The starting design is a 70-residue minibinder with three helices, modelled against a DUF721 domain-containing protein from Bacteroidota. Its helices gather around a helical stretch of the target, while the loop between helices 2 and 3 also reaches residues farther along the target chain.

Target sequence, possibly one domain of the protein: MYKKKNPHPASIRKSEATPLGQVINEMFDAYHLNRKVDQTQVVNLWPKIMGKAIASRTKGVFMKDSKLFVTVESSALKQELHMSKERIIYLFREELGKEVVKEIVLL

Starting binder sequence: SKYITAKEMEEAVKLYIKYAKRAIKKGKLTPEEAEDDLSKLIEMYNFAKNHPDEFRVPRYLLKKFKENLN

Predicted complex (target, then binder):
Amino acid sequence: MYKKKNPHPASIRKSEATPLGQVINEMFDAYHLNRKVDQTQVVNLWPKIMGKAIASRTKGVFMKDSKLFVTVESSALKQELHMSKERIIYLFREELGKEVVKEIVLL
Amino acid sequence: SKYITAKEMEEAVKLYIKYAKRAIKKGKLTPEEAEDDLSKLIEMYNFAKNHPDEFRVPRYLLKKFKENLN
């Protein structure tokens, strides 16, 4: 049985959208760009905010929504960061001038 | 303020539903286009509700949205 692949109608480019659909697309583009920029800034700032010692012991950092997921080398560091979560969120807010990180999830 | 609020996004969703029903009846909008538009508005509304400080869509776009409802 052959698998037939047709473009999904919802994937049609916005150049053919209604005038209202075009405005919705402008809103959506602004929304996505601002989200990606803010999330990238947080990840890039981790070493500055936390310092070299913690950054060198961090295996990975990523954002999903307003949650900052952090993987660290040891249970002792994980516990130390767990006790400092509110301070870390504050430091990001002070550095960015807005609250992009609302929660820290230690993996 | 400078940016569209979650409450204004909720209103925009409701206004779009009313618009889309009329536009589909008139043949000016397909159900598929309406579903795509509505999914974007709902995603933005849910994000604005849960992450109000990160939802930065300029208010002038809300004005444009309302101007195109008729």

The target presents a largely hydrophobic strip made of L20, I24, M27, F28 and Y31. The binder covers it with M9, Y16 and Y19 from helix 1, with D37, K40, L41, E43, M44 and F47 from helix 2, with F55 and V57 from the loop, and with L61, F65 and N68 from helix 3. Nearby, binder D53, R56 and K64 form salt bridges with target K102, D38 and E26, respectively.

All structures, and all judgements of whether a replacement helps or harms binding, are computed rather than measured. Every replacement is in the binder, and each variant is built on the running best and compared with it.

What happens when the loop of the starting design receives H51->N and V57->T?

Result: The variant scores above the starting design and becomes the running best. Binder H51 makes a hydrogen bond to target S66, whereas N51 makes one to target K102. At position 57, threonine resembles valine in shape but has a hydroxyl in place of a methyl group. It stays against target M27 and gives up target Y31. Binder E54 also ends up near target D38, bringing two negative charges together. The new hydrogen bond may help, but the gain cannot be assigned to either replacement from this variant.

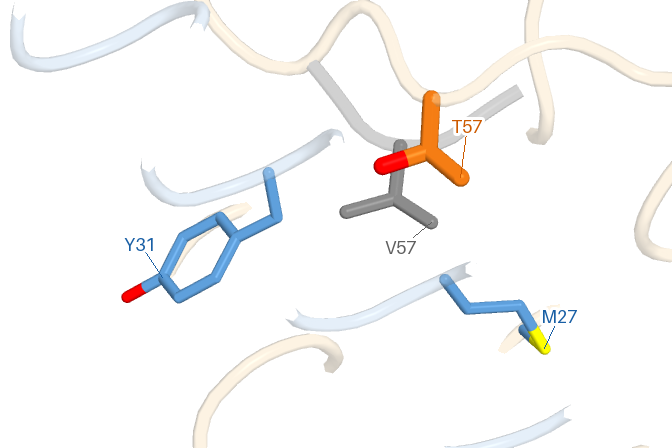
Binder V57->T is shown with target M27 and Y31, with the old side chain in gray, the new one in orange and target residues in blue. Each close-up shows one of several predicted models, with close polar atoms joined by dashes; a bond that most other predictions lack is treated as absent in the text.

How does D37->E, in helix 2, affect the design?

Result: It scores about level with the running best and is not kept. Binder D37 rests against target I24. Glutamate carries the same charge on a longer side chain and reaches target G21 as well, but that extra reach brings no clear gain in predicted binding.

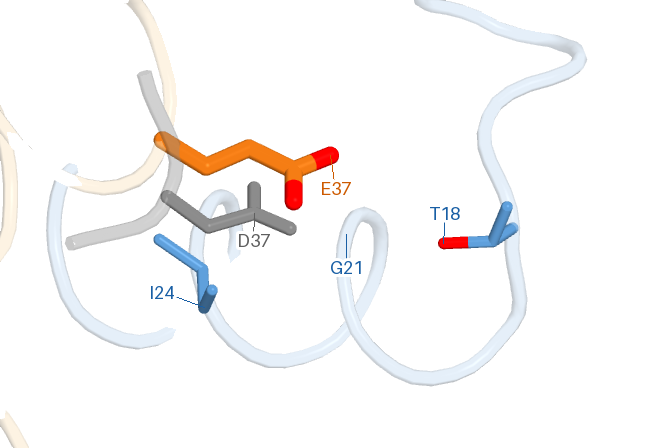
Binder D37->E is shown beside target T18, G21 and I24.

What does F47->I do, farther along helix 2?

Result: This variant scores far below the running best, so F47 stays. The phenylalanine ring lies against target Y31 and R35, and a flat aromatic surface suits both a tyrosine ring and an arginine side chain. The smaller, branched isoleucine reaches only Y31. Its neighbours change too: binder E43 loses its hydrogen bond and packing with target Y31, and binder M44 loses contact with the same residue. A new salt bridge between binder E33 and target R13 does not compensate. F47 therefore seems to support a whole patch of the interface.

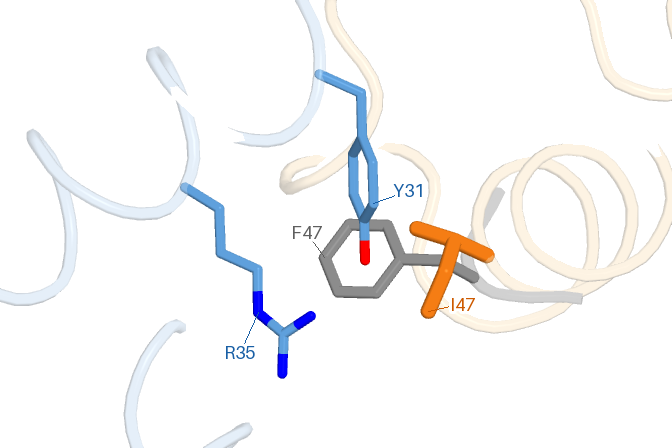
Binder F47->I is shown with target Y31 and R35.

How does the loop respond to E54->S?

Result: The replacement scores above the running best and is carried forward. Binder E54 contacts target V100, but its negative charge sits close to that of target D38. Serine is small and neutral, and only grazes target D38, K98, E99 and V100. Since it adds no firm contact, the likely benefit is relief of charge repulsion, which appears to outweigh the lost packing.

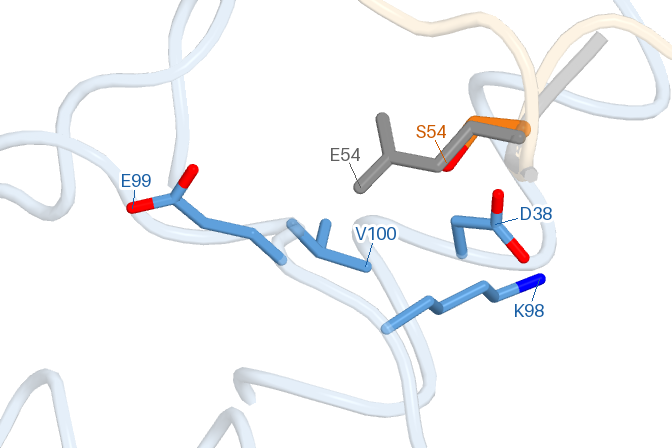
Binder E54->S is shown among target D38, K98, E99 and V100.

What comes of combining Y16->D in helix 1, E33->Q and D36->S in helix 2, and T57->V in the loop?

Result: The combination scores about the same as the running best, and none of it is kept. Binder Y16 covers target L20 and I24, which the short, charged D16 hardly reaches. Neither Q33 nor S36 has a steady partner on the target. Meanwhile, binder V57 regains target Y31 and binder L69 settles against target L20. These losses and gains may cancel, or each may simply matter little.

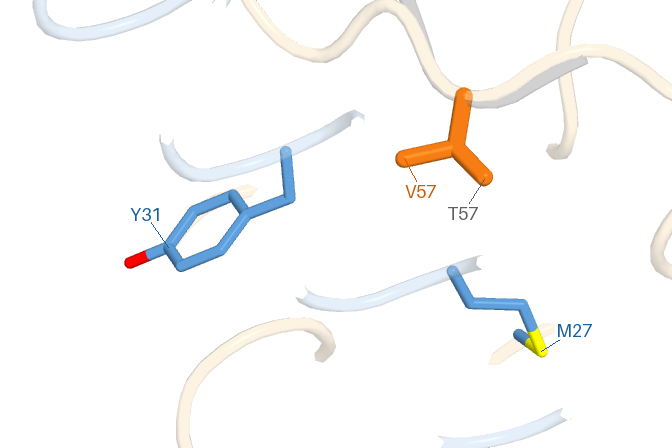
Binder T57->V is shown with target M27 and Y31.

How does helix 2 fare with L41->Q and F47->I together?

Result: The pair scores far below the running best and is dropped. Binder Q41 still lies against target I24, as leucine does, although it brings a polar amide to a hydrophobic surface. I47 again keeps target Y31 and loses target R35. The binder's loop picks up contacts, N51 with target S66 and K102 and D53 with target K98, without rescuing the design. Because F47->I causes a large drop alone, it could account for this one, leaving the effect of L41->Q unknown.

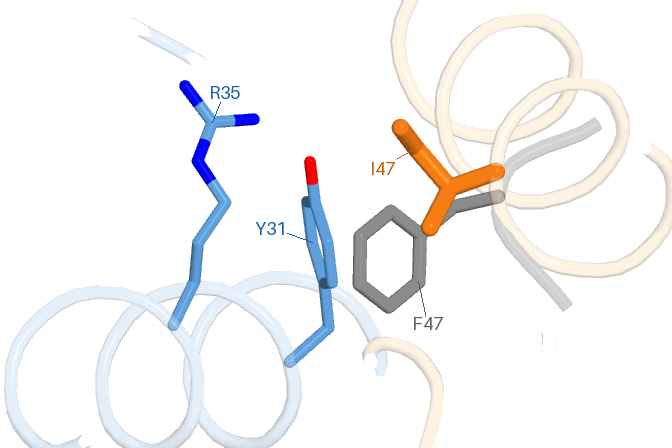
Binder F47->I is shown in this variant beside target Y31 and R35.

What is the effect of I42->V in helix 2?

Result: It scores on a par with the running best, which keeps I42. Neither isoleucine nor the slightly smaller valine makes a lasting contact with the target here. An unchanged outcome fits a conservative replacement away from the binding surface.

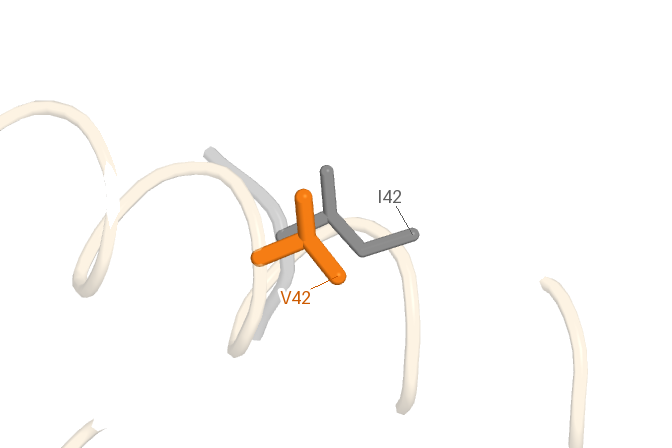
Binder I42->V is shown with no target residue close enough to draw.

What happens when D37->Q and K40->F are paired in helix 2?

Result: The variant scores roughly level with the running best and is set aside. Binder Q37 keeps the contact with target I24. Binder K40 lays its long side chain across target I24 and F28 and makes a hydrogen bond to target N25. Phenylalanine preserves the packing but cannot make that bond. Its hydrophobic ring may offset the loss, or the bond may contribute little.

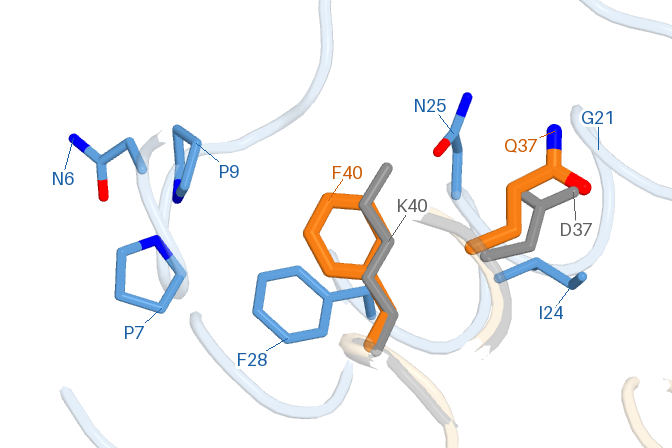
Binder K40->F and D37->Q are shown with target residues including G21, I24, N25 and F28.

How do Y16->N, E33->Q, S54->L and L69->S, spread over all three helices and the loop, work together?

Result: This set scores above the running best, and all four replacements are carried forward. In the loop, binder L54 nestles against target K98 and V100, which serine only brushes. Leucine suits both valine and the hydrocarbon stem of lysine, and it places no negative charge near target D38. In helix 2, binder Q33 makes a hydrogen bond to the backbone of target E16. At the end of helix 3, S69 makes fuller contact with target L20, while N16 in helix 1 gives up most of tyrosine's contact with target L20 and I24. The new packing and hydrogen bond are plausible contributors, but the gain belongs to the set.

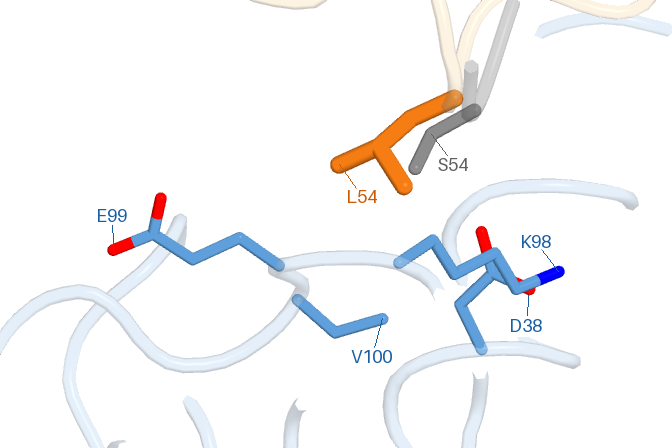
Binder S54->L is shown among target D38, K98, E99 and V100.

What follows from D37->P in helix 2 and P58->Y in the loop?

Result: The design scores far below the running best, and neither replacement is kept. Binder P37 scarcely meets target I24, while Y58 gains a contact with target M27. The binder shifts on the target, losing the hydrogen bonds from its Q33 to target E16 and from its N51 to target K102, as well as the packing of its K40 against target I24. Proline lacks the backbone NH that a helix uses for hydrogen bonding, so it may distort helix 2. Removing a proline may also loosen the loop, and the two effects cannot be separated here.

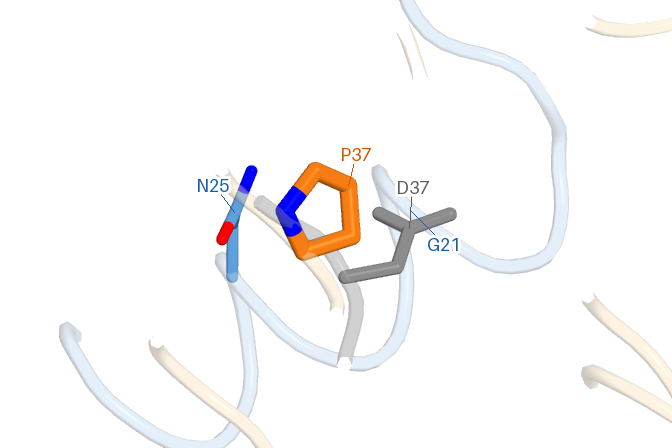
Binder D37->P is shown near target G21 and N25, with the old binder laid onto the new pose.

What do Y19->L in helix 1 and S69->T in helix 3 do together?

Result: They score about even with the running best and are not adopted. Binder Y19 and S69 both rest against target L20, whereas L19 and T69 only skim it. Binder F65 and N68 also cover that leucine, which may be why thinning these contacts has so little effect.

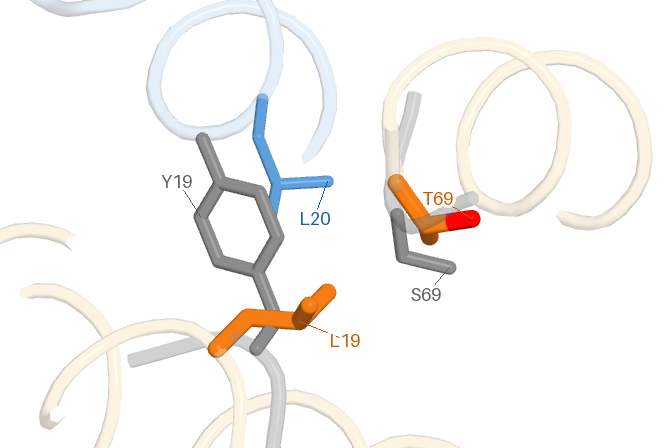
Binder Y19->L and S69->T are shown around target L20.

How does the design respond to Q33->E in helix 2, D53->S and L54->Q in the loop, and N68->L in helix 3?

Result: It scores far below the running best, which stays as it is. Binder E33 loses the hydrogen bond to the backbone of target E16, perhaps because a carboxylate cannot donate one as an amide can. Binder Q54 keeps target V100 and bonds to the backbone of target E99, but loses leucine's packing against target K98. Position 53 has only glancing contacts before and after, and L68 meets target P19 and L20 just as N68 does. The clearest losses are at positions 33 and 54, though neither is isolated as the cause.

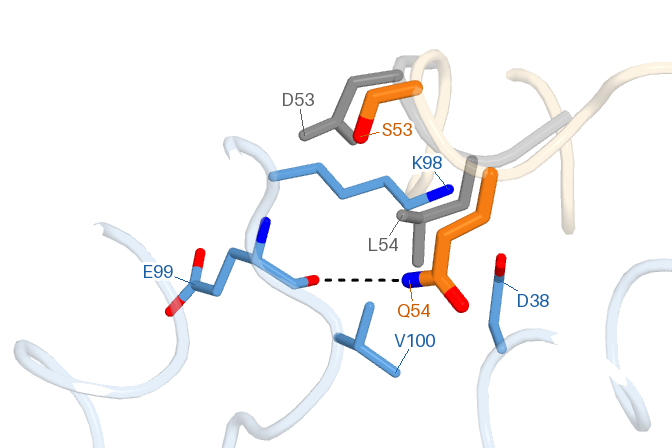
Binder L54->Q and D53->S are shown with target D38, K98, E99 and V100.

What happens when S69->L restores the starting residue in helix 3?

Result: The variant scores about level with the running best, so S69 remains. Both side chains contact target L20, and the hydrogen bond from binder N51 to target K102 disappears without a clear cost. This suggests that L69->S contributes little to the gain of the set that introduces it, and that the N51 bond is dispensable here.

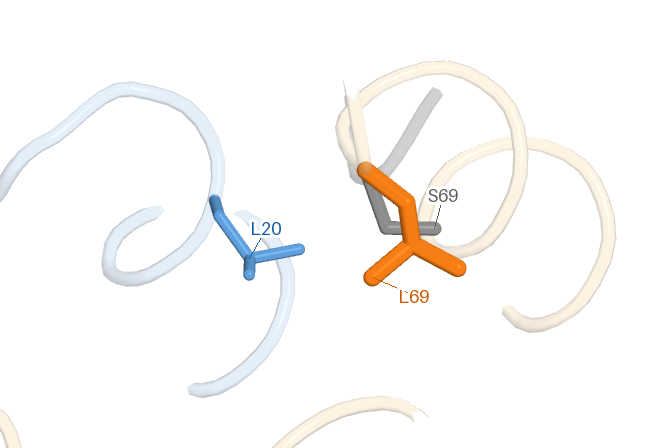
Binder S69->L is shown beside target L20.

What comes of N16->T in helix 1, E43->M and F47->K in helix 2, and L54->D in the loop?

Result: Together they score far below the running best and are discarded. Binder M43 still lies against target F28 and Y31, but lacks glutamate's hydrogen bond to Y31 and salt bridge with target R35. Binder K47 keeps target Y31 while putting a positive charge beside that same arginine, and binder M44 loses its contact with Y31. In the loop, D54 gives up the packing against target K98 and V100. Position 16 remains marginal. Trading attraction for repulsion around target R35 is a likely burden, although the loop change may share the blame.

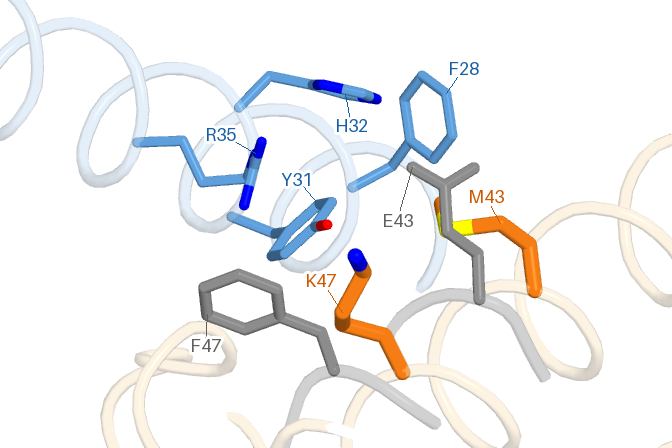
Binder E43->M and F47->K are shown with target F28, Y31, H32 and R35.

What does the loop replacement T57->V do by itself?

Result: It scores much the same as the running best, and T57 is retained. Valine keeps target M27 and restores the contact with target Y31, yet predicted binding hardly moves. Either small, branched side chain seems to serve. This hints that H51->N matters more in the earlier pairing with V57->T, though the surrounding sequence now differs.

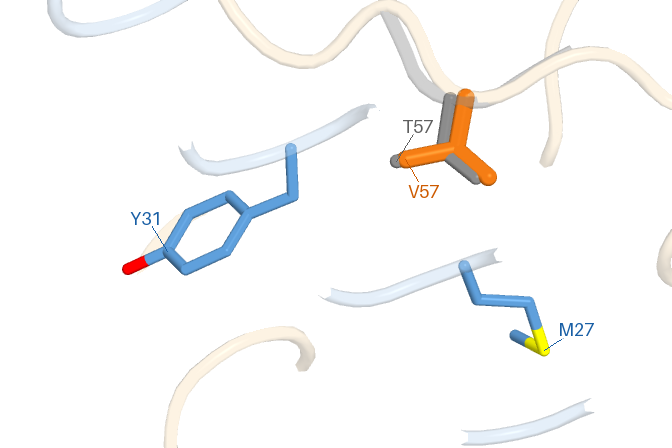
Binder T57->V is shown next to target M27 and Y31.

How do L41->M and F47->L in helix 2, F55->M in the loop and F65->Y in helix 3 fare as a group?

Result: The group scores far below the running best and is not kept. In the running best, binder L41 meets target I24, binder F47 and F55 meet target Y31, and binder F65 spans target L20, I24 and M27. The variant cannot be placed reliably on the target, so there are no new contacts to explain the drop. Removing two aromatic rings and adding a hydroxyl to a third may spoil the fit along the hydrophobic strip, but no single replacement can be blamed.

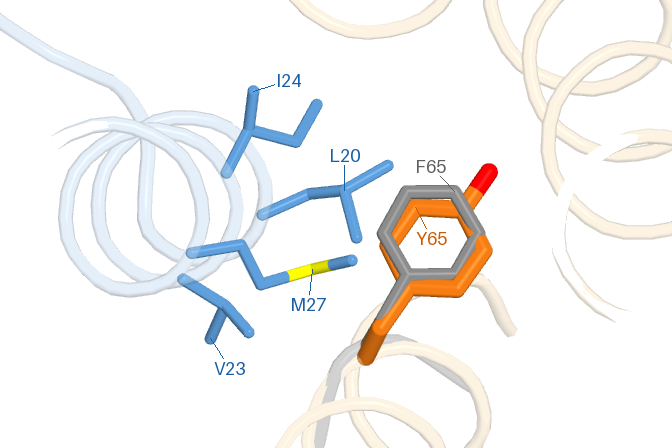
Binder F65->Y is shown with target L20, V23, I24 and M27.

The overall best is the variant that adds Y16->N, E33->Q, S54->L and L69->S to the earlier loop changes. It scores far above the starting design, and its interface is predicted with confidence. Relative to the start, it carries Y16->N, E33->Q, H51->N, E54->L, V57->T and L69->S.

Final binder sequence: SKYITAKEMEEAVKLNIKYAKRAIKKGKLTPEQAEDDLSKLIEMYNFAKNNPDLFRTPRYLLKKFKENSN

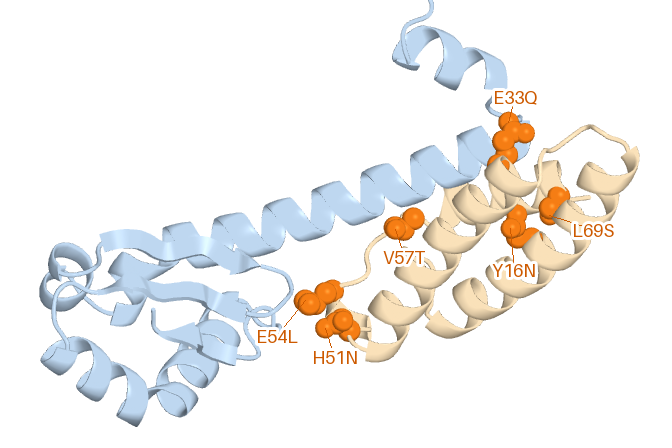
The whole final complex is shown with the target in pale blue, the binder in pale orange and the side chains that differ from the start as orange spheres.

For this target, the predictions favor close hydrophobic cover of the strip from L20 to Y31, supplied by binder L41, M44, F47, F55, L61 and F65. The evidence is strongest for phenylalanine at position 47, against target Y31 and R35, since every variant that replaces it scores far below its running best. Around this core, the best model keeps binder E43, R56 and K64 paired with the opposite charges of target R35, D38 and E26, though none of these pairs is tested alone.

The predictions also favor an uncharged side chain at binder position 54, near target D38. The best combination has leucine there, against target K98 and V100, with glutamine at 33 and asparagine at 51 as hydrogen-bonding amides. Binder positions 16, 19, 40, 42, 57 and 69 appear more tolerant, and position 37 accepts glutamate or glutamine. The changes to avoid, as modelled, are losing the ring at 47, placing like charges beside target R35 or D38, combining a proline in helix 2 with removal of P58 from the loop, and reshaping several core hydrophobic contacts at once.